# A nanobody against SsrA-binding protein, side chain by side chain

The target is SsrA-binding protein from Chloroflexota, the partner of tmRNA in rescuing stalled bacterial ribosomes. The site is built mainly from β-strands, with neighbouring loops and helices, and mixes hydrophobic side chains with charged ones.

Target sequence: MNEEQDAIKVVSRNRRASHDYHLERTFQAGLVLTGPEIKSIRAHNINLQDGFVQEREGELWLMNVHIKVYEQAGIYGLSDPLRPRKLLLRRKEIAQIITRMRERGYTAIPTMVFLQRGRAKIEIALAKGKKLYDKRADEAKRESERQIRQALKGRDRE

Starting nanobody: EVKLVESGGGLVQPGGSLRLSCAASGFTFSSYEMGWYRQTPGKQRDLVADIYLSGLMAYGDSVKGRFTISRDNTKNTVYLQMNSLKPEDTAVYYCAAREVGSEPPLYWGQGTQVTVSS

Co-folded model of the target and the binder:
């Protein structure tokens, strides 16, 4: 087993992800990055906290992830720390993620960024938002349903 | 009821090896990130190794290259192979289970003592 070649160096985690979401399946993705951005990631200058995944024309994009801009990047003059970055995944994985993101209440978010064999990669999780309803409306509905069910006592469910 | 039960600890000479095992029950093992932590008296628990759902592995800097984490989802077991042991590896080693994206771990084992001494 090639433990040194397969081991990852975790650079940053999205520590608020499980607070805001129920997290499910994870996927490993590559990122389309510039050289300055790769340097910033290696220096731990990346923030995932507000990140999310967006579908655009059948591809997946990492949105709202902050990667620090170095001063020397001014030679290129184009660095935006919040620019969208294309995610690199297998076609089957992209299709699965898009399908789940179209379900009510689902999104996809980054959970960690890591280095593997010197390359920056990101873990994406399917996520369902944690929502606290006004419980009074729900309790009234559930109570009404319980009362109807009691009136139909002994009846099997379909 | 969730249970994580560590085994394989003991006394070993410097340079020696040990293999820790952690048997898990009471939850869907294949859905959890698993890890090993260690603690010396008076200090906080330190991460030793994580293994993610994908099989990706991460190690603390002090054990990298010497320790190997692995898991067997058919046996609901996570392992830590510890090679080239040093006196500073002496600690209580804990198995832990973490939901994806969650910190800290949700479930902990009771721990197994590893002592590296001449």
């Amino acid at each position: 087993m090639n433990e040194e070649q397969d081991a990852i160096k975790v650079v940053s985690r999205n520590r608020r992800a499980s607070h805001d979401y129920h997290l499910e399946r994870t996927f490993q993705a590559g990122l389309v990055l510039t050289g300055p951005e790769i340097k910033s990631i290696r220096a731990h200058n990346i923030n995932l906290q507000d990140g999310f995944v967006q579908e655009r024309e059948g591809e997946l994009w990492l949105m709202n992830v902050h990667i620090k801009v170095y001063e020397q990047a001014g030679i290129y003059g184009l660095s935006d720390p919040l620019r969208p970055r294309k995610l690199l995944l297998r076609r089957k994985e992209i299709a699965q993620i898009i399908t789940r993101m179209r379900e009510r209440g689902y999104t996809a978010i980054p959970t960690m960024v890591f280095l593997q064999r010197g390359r920056a990669k990101i873990e994406i999780a399917l996520a369902k938002g944690k929502k606290l309803y006004d419980k009074r409306a729900d309790e009234a509905k559930r109570e009404s349903e319980r009362q109807i069910r009691q009136a139909l006592k002994g009846r099997d469910r379909e | 009821e969730v249970k994580l039960v560590e085994s394989g600890g003991g006394l070993v000479q410097p340079g020696g090896s040990l293999r820790l095992s952690c048997a898990a029950s009471g939850f869907t093992f294949s859905s959890y990130e698993m890890g090993w932590y260690r603690q010396t008296p008076g200090k906080q628990r330190d991460l030793v190794a994580d293994i993610y759902l994908s099989g990706l592995m991460a190690y603390g800097d002090s054990v990298k290259g010497r320790f190997t984490i692995s898991r067997d989802n058919t046996k609901n077991t996570v392992y830590l192979q510890m090679n080239s042991l040093k006196p500073e590896d002496t600690a209580v080693y804990y198995c832990a289970a973490r939901e994806v994206g969650s910190e800290p771990p949700l479930y902990w084992g009771q721990g197994t003592q590893v002592t590296v001494s001449s």

Numbering runs sequentially along each chain and follows no antibody scheme. Structures and binding outcomes alike are in silico predictions, not measurements. Each mutant is made from and compared with the current lead, initially the starting nanobody, and every replacement is in the binder.

## CDR3 and the strand surface

R98Y replaces a CDR3 arginine that sits close to another positive charge, target R13. The mutant scores far below the starting design, and no reliable complex is predicted. Relieving the repulsion might seem helpful, so the contacts don't explain this; perhaps the arginine supports the loop's shape.

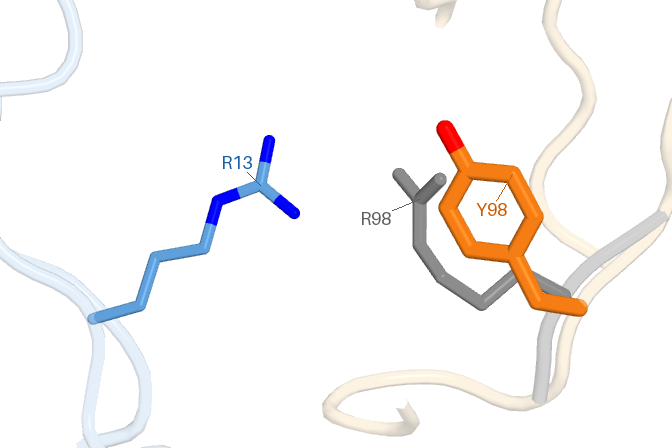
R98Y laid onto the earlier pose beside target R13, with the old side chain gray, the new one orange and the target's residues blue. Each close-up shows one of several predicted models, with close polar atoms joined by dashes; the text follows the consensus of the predictions, so the two can differ.

G101L adds a side chain where a CDR3 glycine just grazes target N14, S18 and L23. It is predicted to impair binding severely, leaving the nanobody's placement uncertain. There may be no room for leucine, or the loop may need backbone angles that glycine adopts most easily.

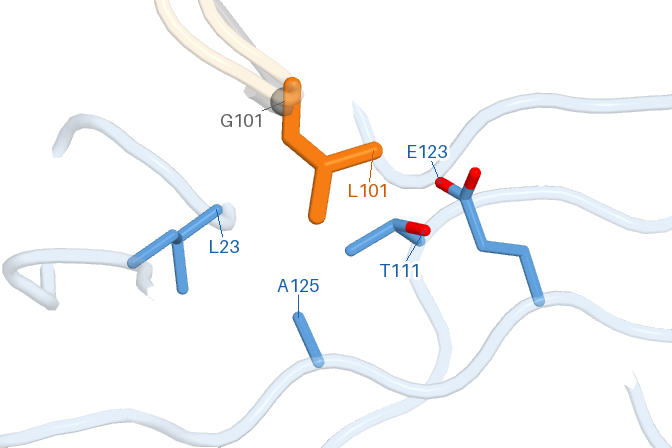
G101L laid onto the earlier pose, with target L23, T111, E123 and A125.

G55D and V100I come together. G55, in CDR2, has no persistent contact with the target, while V100, in CDR3, rests on target L23. The mutant outperforms the starting design in silico and becomes the current lead, carrying both replacements forward. D55 still has no steady partner, but I100 reaches target T26 and T111 as well as L23. The nanobody shifts, and its D50 loses a salt bridge to target R13. Fuller packing by isoleucine's extra carbon is a plausible reason for the gain, though neither replacement is tested alone.

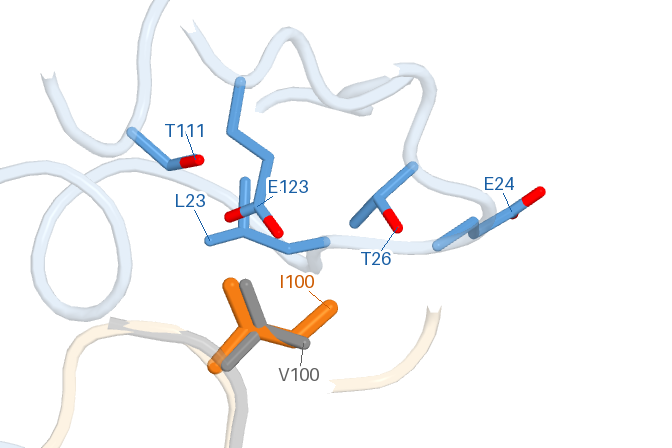
V100I, with the old binder laid onto the new pose, among target L23, E24, T26, T111 and E123.

## The CDR2 face

Y52N and Y59K exchange two CDR2 tyrosines: Y52 lies against target I8 and M112, and Y59 against target A7. This mutant is expected to be a much weaker binder than the current lead. It has no dependable docking arrangement, probably because asparagine and lysine cover these nonpolar residues less well than aromatic rings do. The cost cannot be divided between the two.

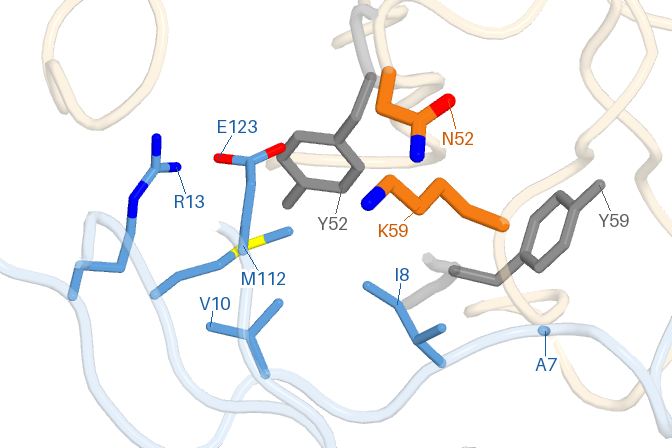
Y52N and Y59K laid onto the earlier pose, near target A7, I8, R13 and M112.

L56W enlarges a CDR2 leucine nestled among target I8, Q28 and F114. The result is a far poorer predicted binder, with no well-defined complex. The indole is probably too bulky for the space that leucine occupies.

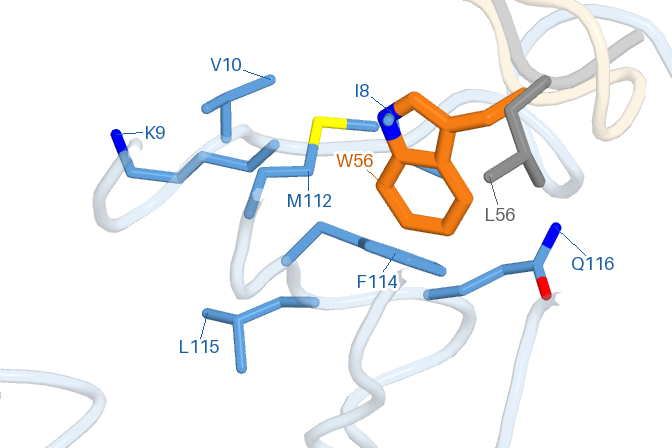
L56W laid onto the earlier pose, with target I8, V10, M112, F114 and Q116.

## The CDR3 flanks and the CDR2 strand

L106Y changes a CDR3 leucine that only brushes target K141 and E145. The mutant underperforms the current lead in silico. Tyrosine does settle against both residues, and the nanobody shifts, bringing its S54 onto target Q28 and its I100 onto target E24. The added contacts don't account for the loss, although the shift may compromise the fit overall.

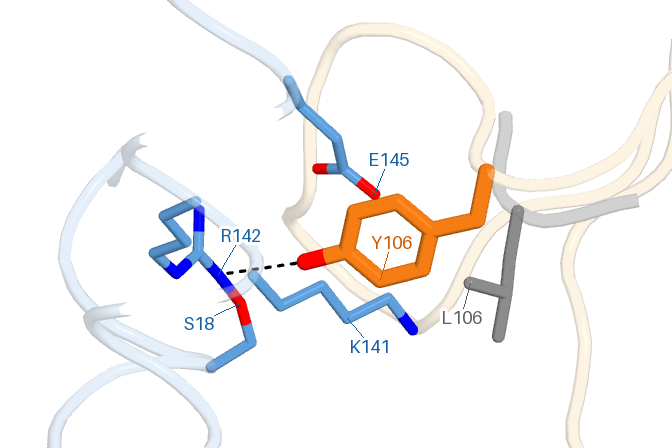
L106Y beside target S18, K141, R142 and E145.

M57P alters a CDR2 residue whose main chain hydrogen-bonds to that of target I8. The replacement is predicted to impair binding. A backbone bond to I8 survives, and binder L53 gains contact with target T26. The cost may instead come from proline's constrained geometry, which generally suits strands poorly, or from losing the methionine side chain.

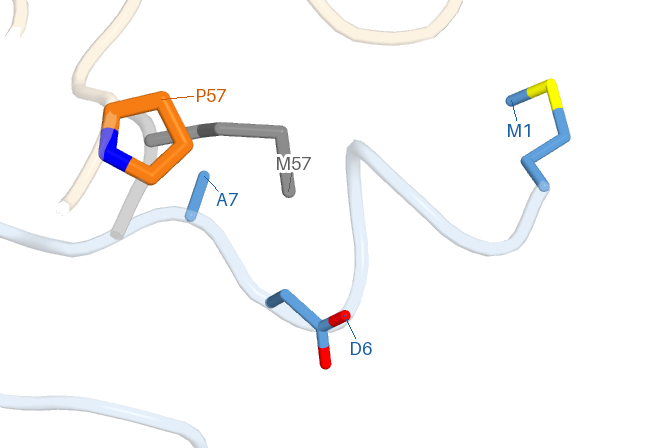
M57P with target M1, D6 and A7.

M57L and R98D change that same backbone partner of target I8 and reverse the charge beside target R13. The pair scores far below the current lead and cannot be placed with confidence. Aspartate could in principle attract R13, but the result fits a need for arginine at binder position 98. The leucine may also contribute.

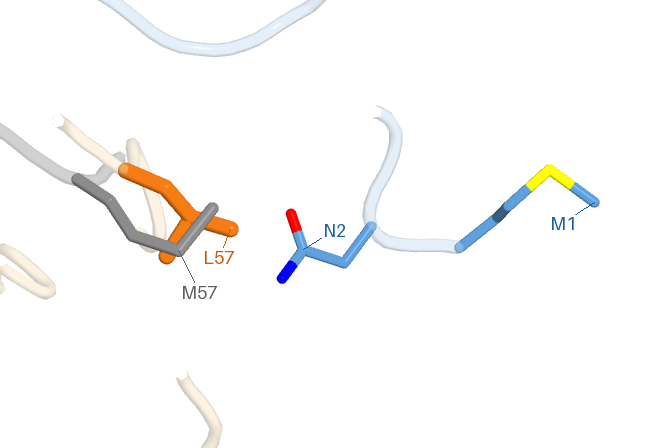
M57L with target M1 and N2.

L106H puts histidine in place of the leucine that skims target K141 and E145. Predicted binding is essentially unchanged, and the current lead keeps its leucine. Histidine touches the same pair just as lightly, suggesting a peripheral position with some tolerance.

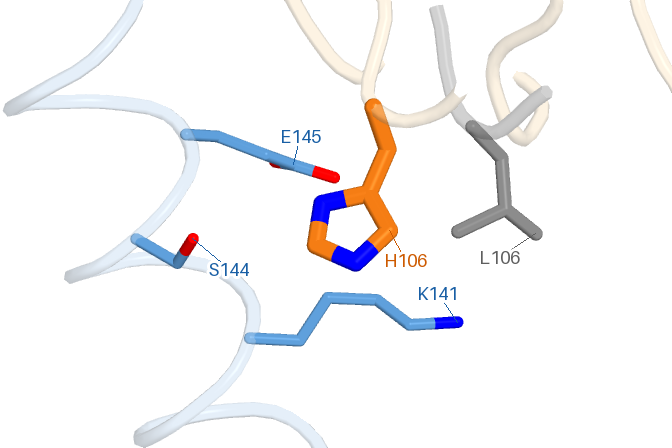
L106H near target K141, S144 and E145.

R98W and L106D replace the arginine near target R13 and the leucine at the edge of target K141 and E145. Much weaker binding is expected, and no convincing complex emerges. Aspartate might be repelled by target E145, but removal of R98, already costly with tyrosine, could be enough.

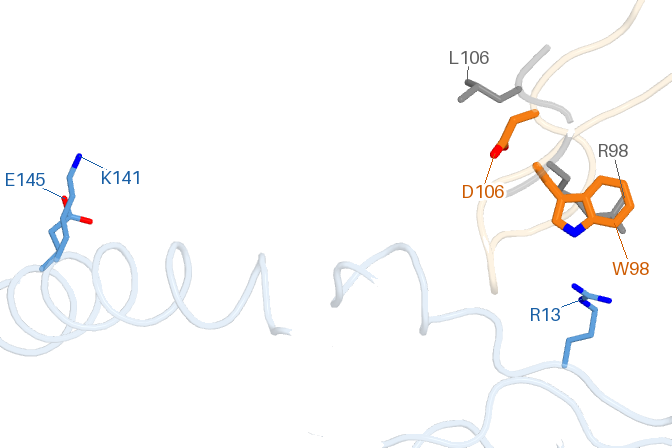
R98W and L106D with target R13, K141 and E145.

L56I swaps the leucine against target I8, Q28 and F114 for its isomer. In silico, the mutant underperforms the current lead by a wide margin, with no reliable binding geometry. Size and hydrophobicity hardly change, but isoleucine branches closer to the backbone. Taken with the tryptophan result, this suggests that the position selects for leucine's particular shape.

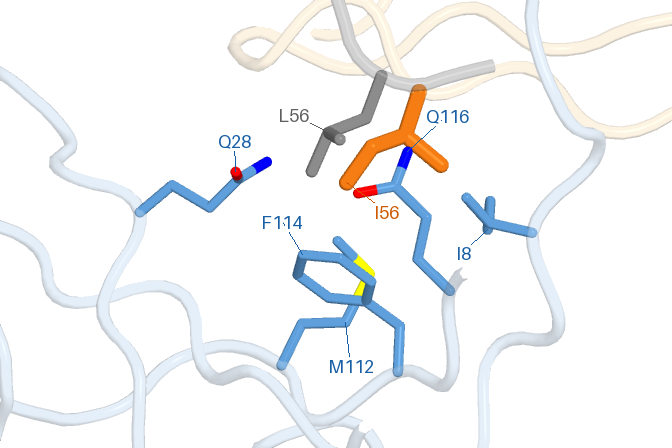
L56I among target I8, Q28, M112, F114 and Q116.

## The middle of CDR3 and the neighbouring loops

E103K reverses the charge of a CDR3 glutamate that forms a salt bridge with target R15. The mutant is a poorer predicted binder. Lysine now puts a positive charge beside R15, and new contacts from binder S54 to target Q28 and binder T68 to target E3 do not compensate. Turning attraction into repulsion is the likely cause.

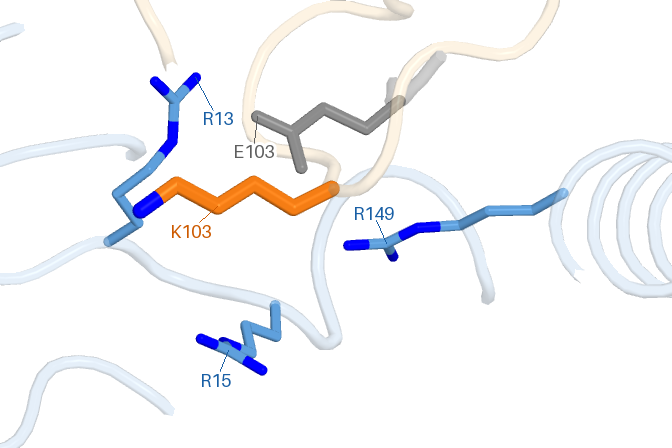
E103K with target R13, R15 and R149.

I100Q introduces an amide where isoleucine covers target L23, T26 and T111. Predicted binding is sharply impaired, and the nanobody's position becomes uncertain. Glutamine presumably gives up compact nonpolar packing and brings a polar group that is costly to bury.

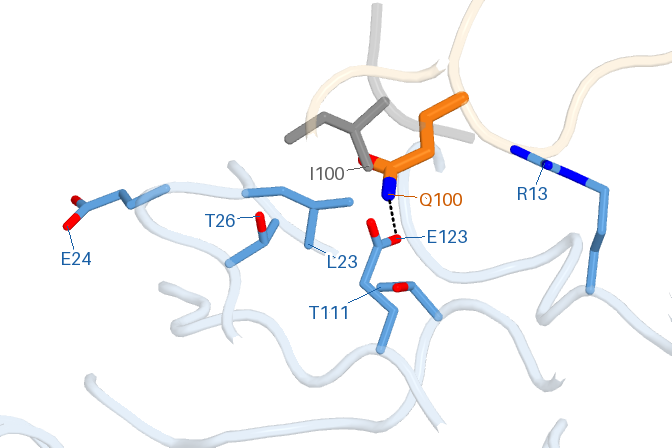
I100Q with target R13, L23, E24, T26, T111 and E123.

M57G and E103D remove the side chain from the backbone partner of target I8 and shorten the acid paired with target R15. Together they score far below the current lead, yielding no trustworthy complex. Glycine may loosen the strand, and aspartate may fall short of R15; either or both could be responsible.

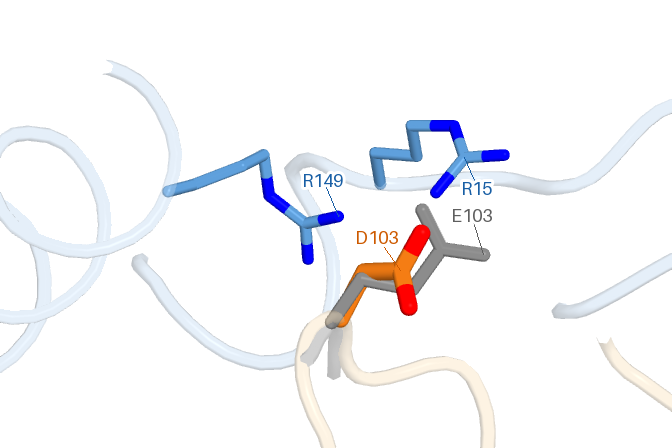
E103D laid onto the earlier pose, beside target R15 and R149.

L56I and G101Y change the leucine on target I8, Q28 and F114 and the glycine that, in the current lead, lightly touches target R13, R15 and S18. This is expected to be a far weaker binder, and its docking is unresolved. L56I is already very costly alone, so the mutant says little about tyrosine itself.

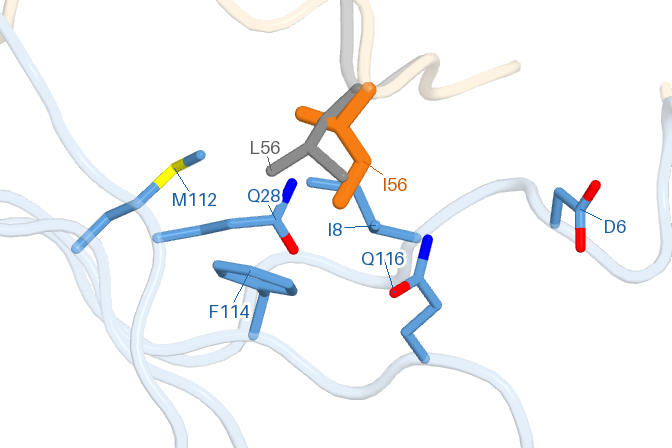
L56I laid onto the earlier pose, with target I8, Q28, M112 and F114.

P104S replaces a CDR3 proline that leans on target R149. The mutant scores about level with the current lead and is not carried forward. Serine lies against target E145 instead, so neither the proline ring nor its contact appears essential.

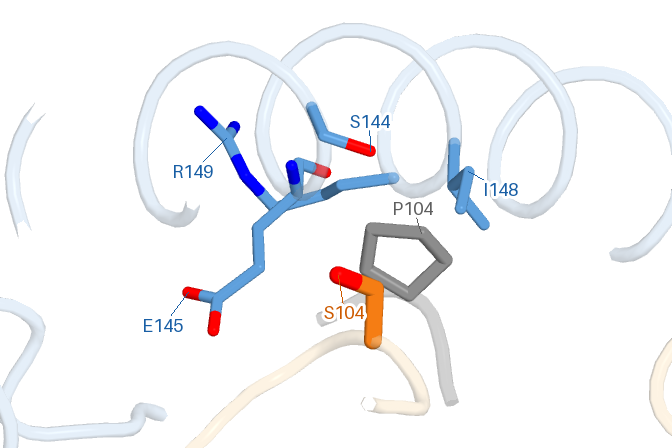
P104S near target S144, E145, I148 and R149.

P104R exchanges the same proline on target R149 for a long, positively charged side chain. The replacement is predicted to improve binding, and this mutant becomes the current lead. Arginine holds no steady contact with the target. Elsewhere, binder I100 trades target T111 for E24, and binder E33 loses a salt bridge to target R13. These contacts offer no clear explanation. Since serine is neutral in effect, arginine's charge or its influence on the loop seems likelier than the mere removal of proline.

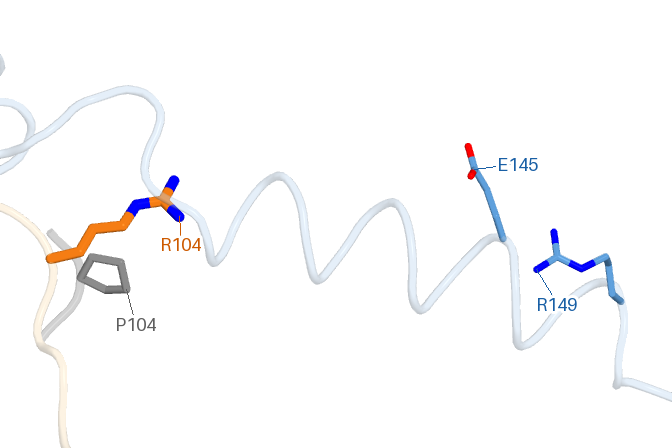
P104R with target E145 and R149.

E33Y replaces a CDR1 glutamate lying close to another acid, target E123. The mutant outperforms the current lead in silico and takes its place. Tyrosine lies against E123 and hydrogen-bonds to it. The gain probably comes from exchanging repulsion between carboxylates for a neutral ring whose hydroxyl can donate a hydrogen bond.

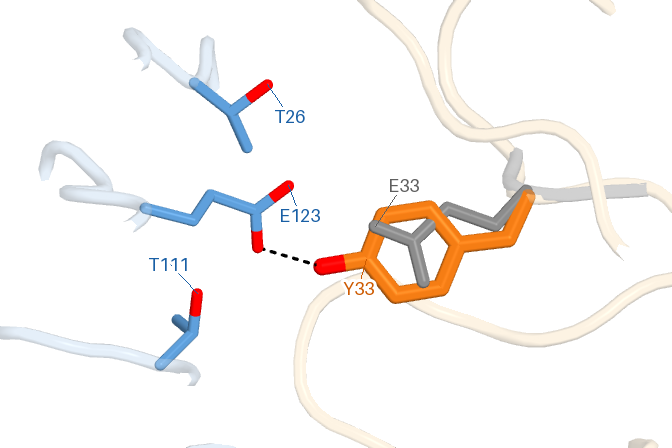
E33Y, with the old binder laid onto the new pose, beside target T26, T111 and E123.

## The whole interface

The best design of the series carries E33Y, G55D, V100I and P104R. It is a far better predicted binder than the starting nanobody, and its interface is modelled with confidence.

Final nanobody: EVKLVESGGGLVQPGGSLRLSCAASGFTFSSYYMGWYRQTPGKQRDLVADIYLSDLMAYGDSVKGRFTISRDNTKNTVYLQMNSLKPEDTAVYYCAAREIGSERPLYWGQGTQVTVSS

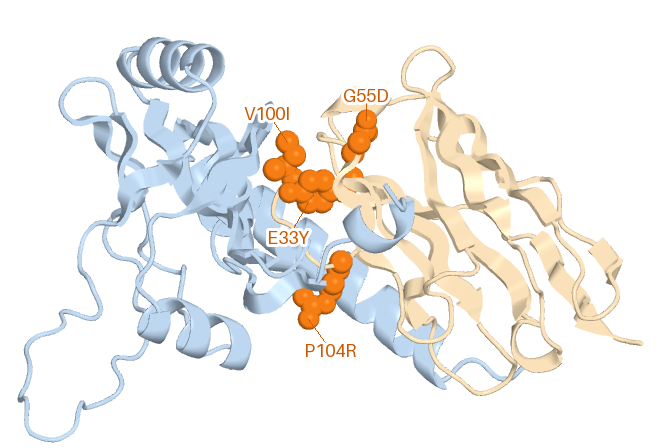
The final complex, with the target pale blue, the binder pale orange and the side chains that differ from the start as orange spheres.

Against this target, the predictions favor closely fitted nonpolar contacts in two places. In CDR2, binder Y52, L56 and Y59 cover the surface formed by target A7, I8, Q28, M112 and F114, while binder M57 pairs its backbone with target I8. In CDR3, isoleucine at position 100 lies on target L23, E24 and T26, with binder L53 also reaching T26. Around these patches, the favored polar partners are tyrosine at binder position 33 for target E123, glutamate at 103 for target R15, and Y52 again for a hydrogen bond to target R13.

The predictions also favor keeping the binder's G101 and R98, the latter despite its like-charged neighbour, and placing arginine at 104, although it has no steady partner. They argue against tryptophan or even isoleucine at 56, proline at 57, glutamine at 100, bulk at 101, a positive charge at 103 and tyrosine at 106. Throughout, they reward a matching shape and chemistry more reliably than extra contact.